Recognition of a Pseudomonas DUF600 family protein by a minibinder

The binder covers a surface of a Pseudomonas DUF600 family protein made up of an exposed strand edge, a loop bearing nonpolar side chains, and the start of a helix rich in charged residues.

Target sequence: MSTDQGIYQGLGEILSAIAPQQAQWVSVEVELSPTGDHAKLFYDYQTEGSEPQWFVPEPARVDHDIRLLLIKLRAYFAGNNLFEQGKPWTRCMIKLDLQTGKFAADFKYE

Starting binder, 78 residues: MKPVRFVVVIPGVKNVKELEEFLKKKGPSYKVEIPPPEDPSEEPEIRVFIADLEISDKKFDEFMKELDEVLEKVKASQ

Predicted starting complex, target first:
């Protein structure tokens, strides 16, 4: 049985590395295609006293790395029977609170 | 109506002409990048930045469905 700990660690490291200056939190919401062969990525962050803002991460490779990690995560869910109601999630929202280090993942099932 | 911005990543695609035609017709700002893969054995990935899509929430859902259809055509044509 594989562990998902390394997947979440990798996602957290990526978010920490791409976070804009002064960000209190950073997030990415990913709509992952059924096979994982394409993805739509929505990056957001917030600085104190401002509304959340979108951004584009500096290294283009980030989009690739996040997609691959989420493919692995969805495979982990499938292999461990973790899907709600037995069907795969289609969206994953990952948020890192940079002040506390708290990491959260939220999944949407169609 | 709020502007929407996001990135689409498509591995293993060499030609995105149909996607660009779709985006030109719909009118958002977009930019296509093909960053070199870090590992030479990996397939190149096309990144499409889509920005300044000024559209209602209902029309956004329709746009996303149409985009998915175009992406399937692009992948199928490779």
């Amino acid at each position: 049985m594989s562990t998902d700990q390394g997947i979440y660690q990798g996602l957290g490291e990526i978010l920490s590395a791409i976070a804009p200056q002064q960000a209190q939190w950073v997030s990415v919401e990913v709509e992952l295609s059924p096979t994982g062969d394409h993805a739509k990525l929505f990056y957001d962050y917030q600085t104190e006293g401002s509304e959340p803002q979108w951004f584009v991460p500096e290294p283009a490779r980030v989009d690739h790395d996040i997609r691959l990690l989420l493919i692995k995560l969805r495979a982990y869910f499938a292999g461990n029977n973790l899907f709600e109601q037995g069907k795969p999630w289609t969206r994953c929202m990952i948020k890192l609170d940079l002040q506390t280090g708290k990491f959260a993942a939220d999944f949407k099932y169609e | 109506m709020k502007p929407v911005r996001f990135v689409v990543v498509i591995p293993g695609v060499k030609n995105v002409k149909e996607l660009e035609e779709f985006l030109k017709k719909k009118g958002p700002s977009y930019k296509v990048e093909i960053p070199p893969p870090e590992d030479p054995s990996e397939e190149p990935e096309i990144r499409v930045f889509i920005a300044d899509l000024e559209i209602s929430d209902k029309k956004f859902d329709e746009f996303m469905k149409e985009l998915d259809e175009v992406l399937e055509k692009v992948k199928a044509s490779q």

At the outset, the binder's first strand pairs with the target's edge, V7 and V9 making backbone hydrogen bonds to target L41 and A39. Its third strand faces target V56 and the helix from A60 to R67, while its second helix lies over target D37, H38 and K40. All structures and outcomes here are computed predictions, and none is measured. Each variant is made from, and compared with, the best design so far, called the template. Swapped residues are always the binder's.

1. V8→L enlarges a first-strand residue that only grazes target A39 and K40. The swap is predicted to be neutral and is not kept. Leucine also brushes target H38, but its contacts all remain marginal, which probably explains the lack of effect.

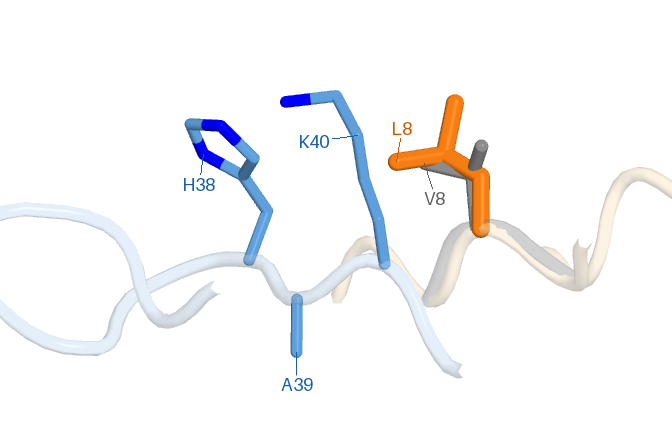
V8→L beside target H38, A39 and K40, with the old side chain in gray, the new one in orange and target residues in blue. In every panel, a dashed line is a polar contact in that particular model; the text goes by what most predictions agree on, which may be fewer bonds.

2. L67→P replaces a second-helix residue that rests against target K40. The variant scores far below the template, and no reliable bound arrangement emerges. Proline lacks the amide hydrogen needed within a helix, so it probably disrupts the binder's fold as well as removing a contact.

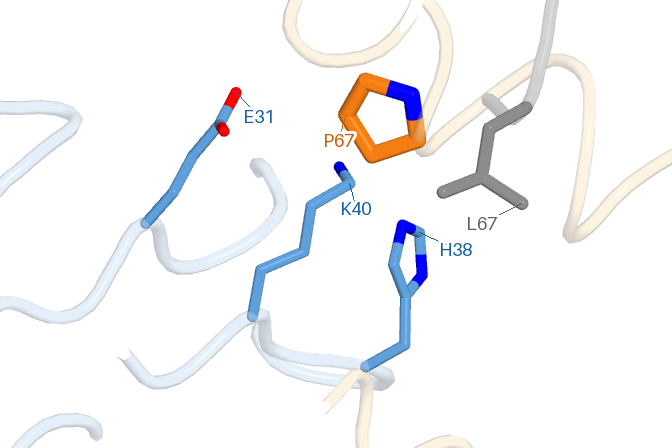
L67→P near target E31, H38 and K40, with the variant laid onto the template's pose.

3. F6→L and E45→F come together. In the first strand, F6 lies against target K40 and F42; in the third, E45 touches and hydrogen-bonds to target H64 and forms a salt bridge with R67. The pair is predicted to be strongly beneficial and becomes the template. L6 keeps the same partners, while F45 settles against target R61 and H64. Binder V7 and V9 gain contacts, although P35 leaves target A60 and M64 leaves target K40. An aromatic face against arginine and histidine may be worth more than exposed polar bonds, but neither swap can be credited alone.

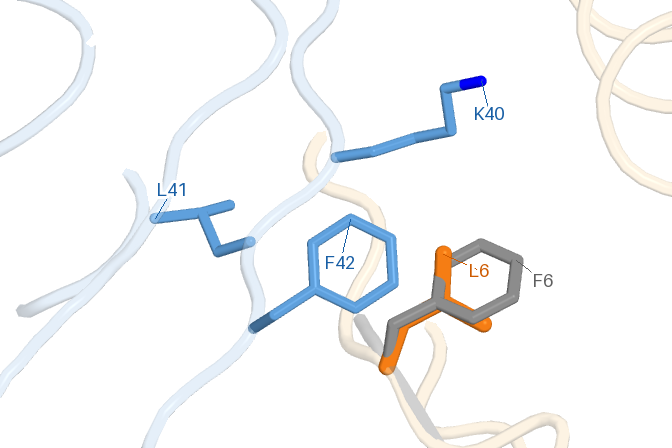
F6→L beside target K40, L41 and F42.

4. L6→F restores the ring beside target K40 and F42, and F45→Y adds a hydroxyl to the ring against target R61 and H64. The variant scores below the template. Both positions keep their partners, and binder M64 moves from target F42 to K40. These contacts do not explain the decline or show which swap causes it.

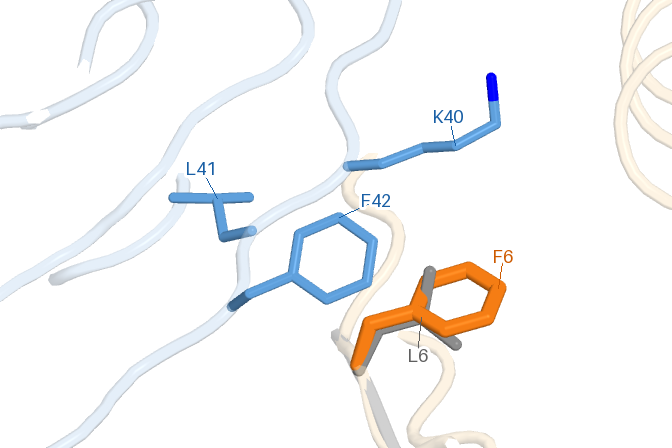
L6→F beside target K40, L41 and F42.

5. V8→I and I10→V exchange two first-strand side chains, the former skimming target A39 and K40, the latter resting on target H38. The combination is predicted to be strongly deleterious. Their own contacts persist, but binder V9 loses target L41 and binder L71 loses target H38. Small changes in shape may alter how the binder's strand and helix sit together, though the size of the penalty is hard to explain.

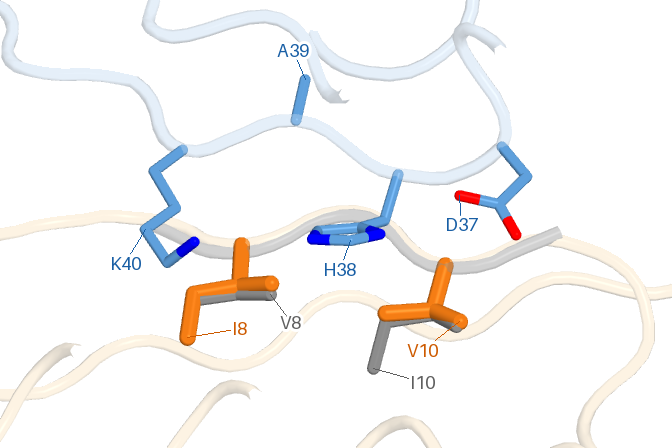
I10→V and V8→I with target D37, H38, A39 and K40.

6. R5→P changes the loop residue lying against target W54, and I10→K puts a charge at the contact with target H38. This variant falls far below the template. The binder shifts: P5 has no stable partner, K10 meets target D37, L6 leaves target K40 and F42, and V7 loses its backbone bond to target L41. Either swap could be unsettling the strand pairing.

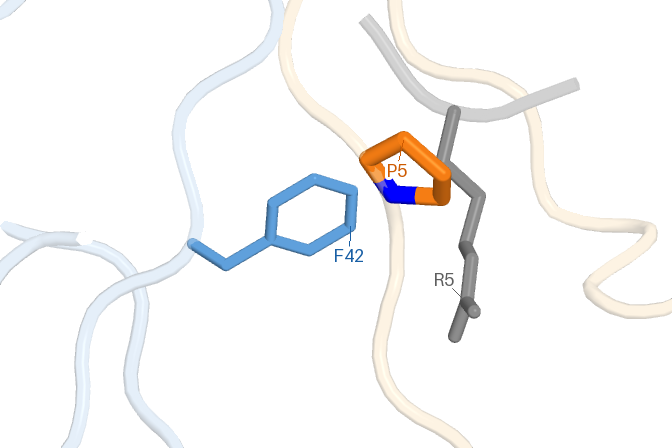
R5→P near target F42, with the old binder laid onto the new pose.

7. E38→F removes a loop glutamate that touches target R61 and forms a salt bridge with it. The predicted effect is neutral, and the template stands. Phenylalanine hardly reaches the arginine, suggesting that this salt bridge contributes little, as is common for ion pairs exposed to water.

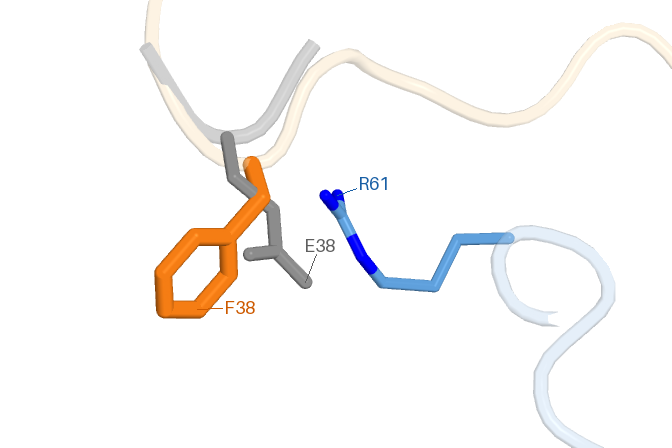
E38→F beside target R61.

8. F45→D puts a short acid in place of the ring against target R61 and H64. The swap is predicted to be strongly deleterious, and the binder can no longer be placed with confidence. Nearby positive charge is apparently not enough. Aspartate offers neither the ring's broad surface nor the reach of the original glutamate, and it is poorly suited to strands.

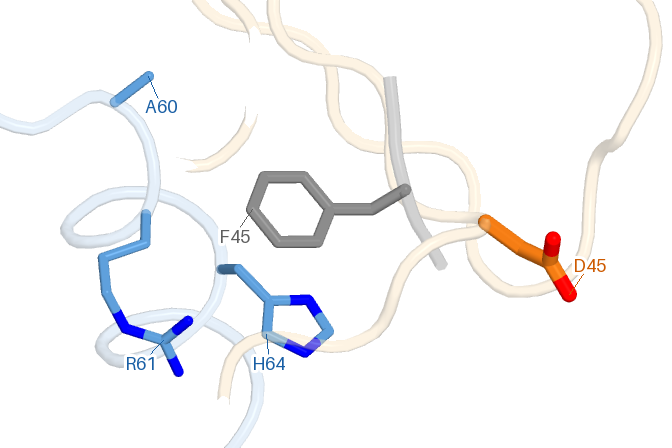
F45→D near target A60, R61 and H64, with the variant laid onto the template's pose.

9. F45→L and F49→D remove two third-strand rings, the first touching target R61 and H64, the second target W54 and V56. The result scores below the template. L45 retains only target H64, and D49 scarcely reaches target V56. Lost cover of the arginine, a charge beside a nonpolar patch, or both may be responsible.

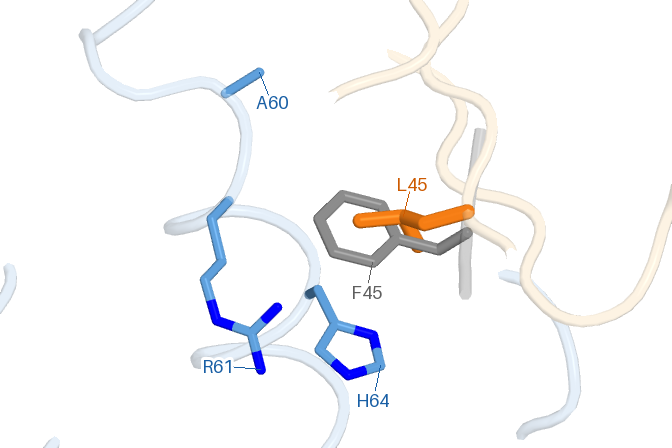
F45→L beside target A60, R61 and H64.

10. L71→N makes a second-helix contact with target H38 polar. The variant scores about level with the template and is not carried forward. Asparagine still meets the histidine, and binder E72 now leans on it too, so this position seems not to require a hydrophobic side chain.

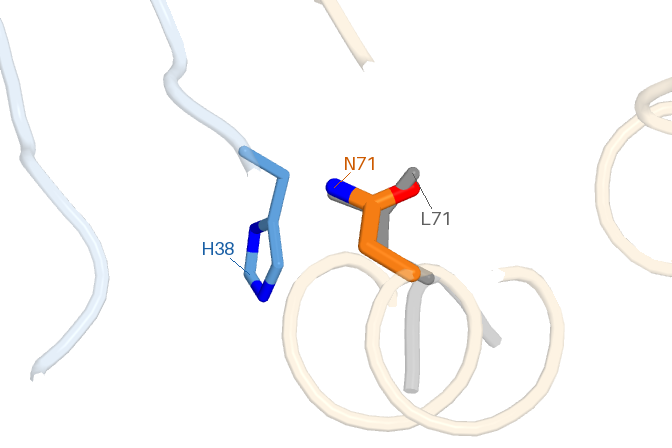
L71→N beside target H38.

11. I10→Q alters the strand residue against target H38, while E38→W replaces the acid paired with target R61. Together they are predicted to be strongly deleterious. Q10 makes a backbone bond to target D37 and a hydrogen bond to R67, and W38 lies on target R61. However, the binder shifts, taking R5 off target W54 and L6 off target K40 and F42. Gains at one end of the strand apparently fail to repay losses at the other. Since phenylalanine is tolerated at binder position 38, suspicion leans toward Q10, without proof.

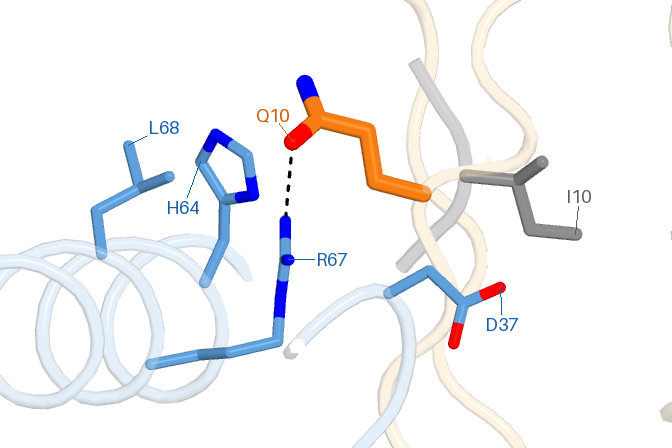
I10→Q with target D37, H64, R67 and L68, the old binder laid onto the new pose.

12. V7→Y enlarges a residue that bonds to the backbone of target L41 and nestles among Y43, V56 and D63. The variant scores below the template. Tyrosine keeps these contacts and adds packing against target L41 and P57, but binder F49 loses target V56. The larger ring probably crowds a space that valine already fills adequately.

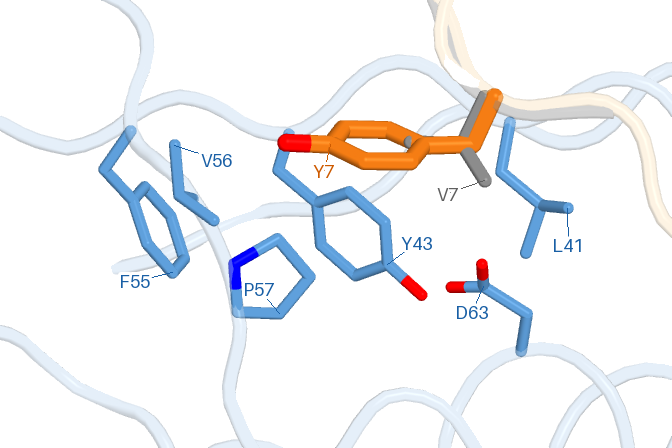
V7→Y among target L41, Y43, F55, V56, P57 and D63.

13. R5→Y places an aromatic residue at the loop contact with target W54. The swap is predicted to be deleterious. In a shifted pose, Y5 lies against target Y43, V56 and P57 and takes over the backbone bond to target L41 from binder V7, while L6 loses its partners. Tyrosine seems to compete for the site that V7 occupies, pulling the strand out of register.

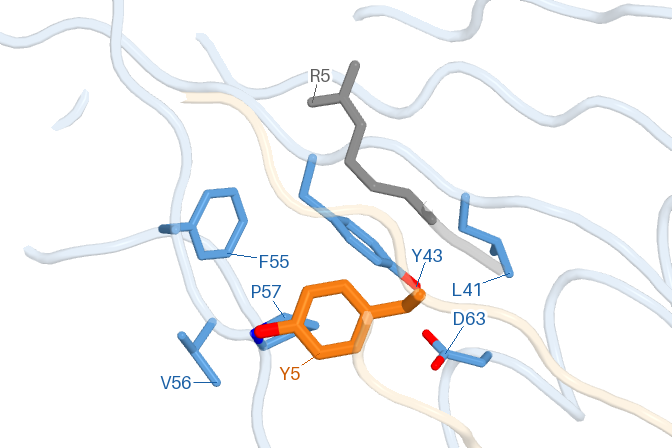
R5→Y with target L41, Y43, F55, V56, P57 and D63, the old binder laid onto the new pose.

14. V8→F puts a ring where valine lightly touches target A39 and K40. It scores far below the template. F8 makes firmer contact with target K40, but binder L6 loses that lysine, V9 loses target L41, and E72 loses its hydrogen bond to target H38. Leucine is tolerated here, so the bulk and rigidity of the ring probably displace its neighbors.

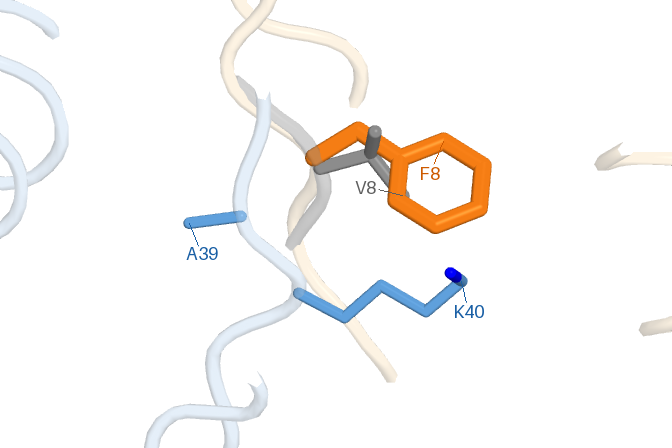
V8→F beside target A39 and K40.

15. R5→Y and F45→Y introduce tyrosines at the contact with target W54 and at that with target R61 and H64. The prediction is strongly deleterious. The binder shifts, Y5 again taking the bond to target L41 from V7, and Y45 touches only target H64. The drop exceeds that for R5→Y alone, suggesting that the hydroxyl at position 45 carries its own cost, at least in this setting.

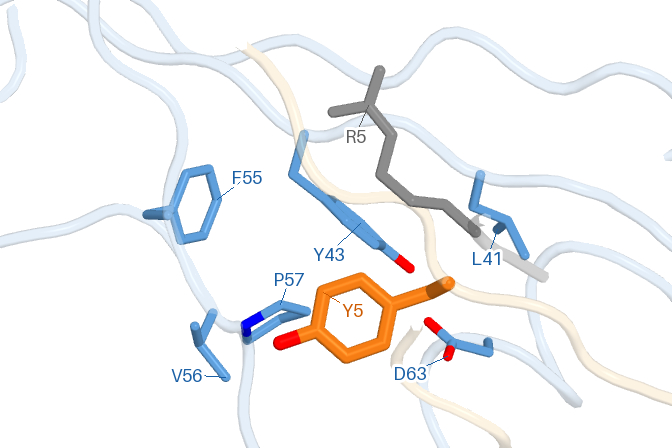
R5→Y near target L41, Y43, F55, V56, P57 and D63, with the old binder laid onto the new pose.

16. P11→A changes the end of the first strand, where proline rests against target D37 and R67. The swap is predicted to be beneficial and joins the template. A11 trades that packing for a backbone hydrogen bond with target D37, and binder K75 regains a salt bridge to the same residue. Alanine has the amide hydrogen that proline lacks, which probably lets the strand pairing extend.

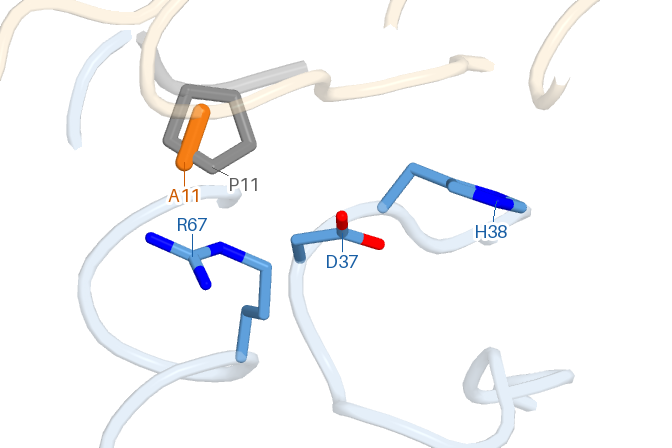
P11→A beside target D37, H38 and R67.

17. F49→T shrinks the third-strand residue covering target W54 and V56. The variant scores above the template and is kept. Threonine touches only target V56, and a few packing contacts with target D63 and H64 disappear elsewhere, so contacts do not explain the gain. A small, uncharged, β-branched residue may simply suit this strand better.

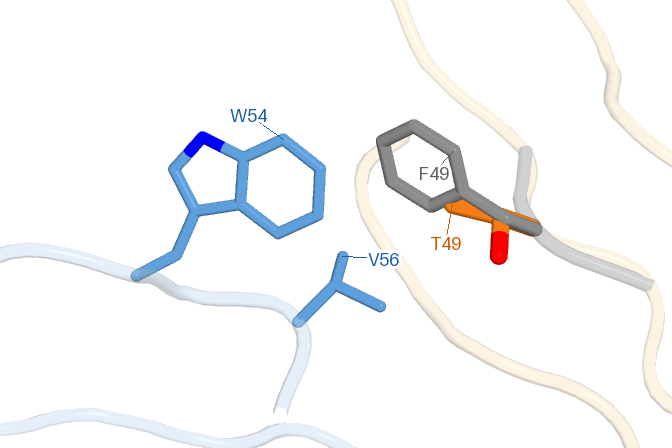
F49→T beside target W54 and V56.

The best design overall carries F6→L, P11→A, E45→F and F49→T. It scores far above the starting binder, and its interface is predicted with confidence.

Final sequence: MKPVRLVVVIAGVKNVKELEEFLKKKGPSYKVEIPPPEDPSEEPFIRVTIADLEISDKKFDEFMKELDEVLEKVKASQ

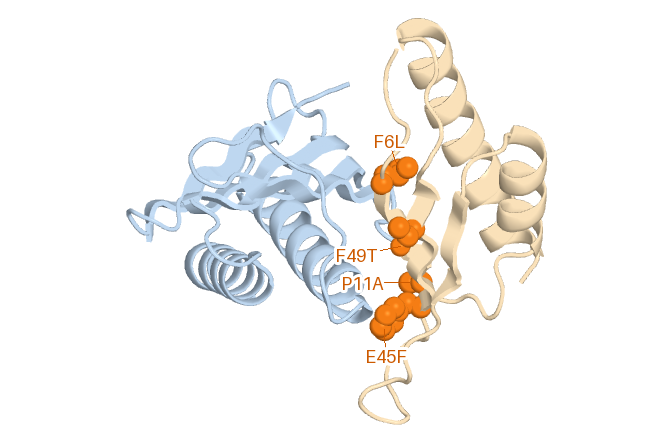
The final complex, with the target in pale blue, the binder in pale orange and the side chains that differ from the start as orange spheres.

The predictions favor, above all, a binder strand held in register along the target's edge, with V7, V9 and A11 bonded to the backbones of target L41, A39 and D37. This calls for compact side chains at binder positions 7 and 9, a modest aliphatic one at 8 and a free backbone amide at 11. Alongside, the favored designs keep R5 on target W54, L6 on target K40 and F42, and I10 on target H38. In the third strand, phenylalanine is preferred at 45, against target R61 and H64, and threonine at 49, against target V56. Binder positions 38 and 71 appear more forgiving. The predictions disfavor proline within the second helix, aspartate at 45, and aromatic rings at 5, 7 or 8, which gain local contacts at the expense of those around them.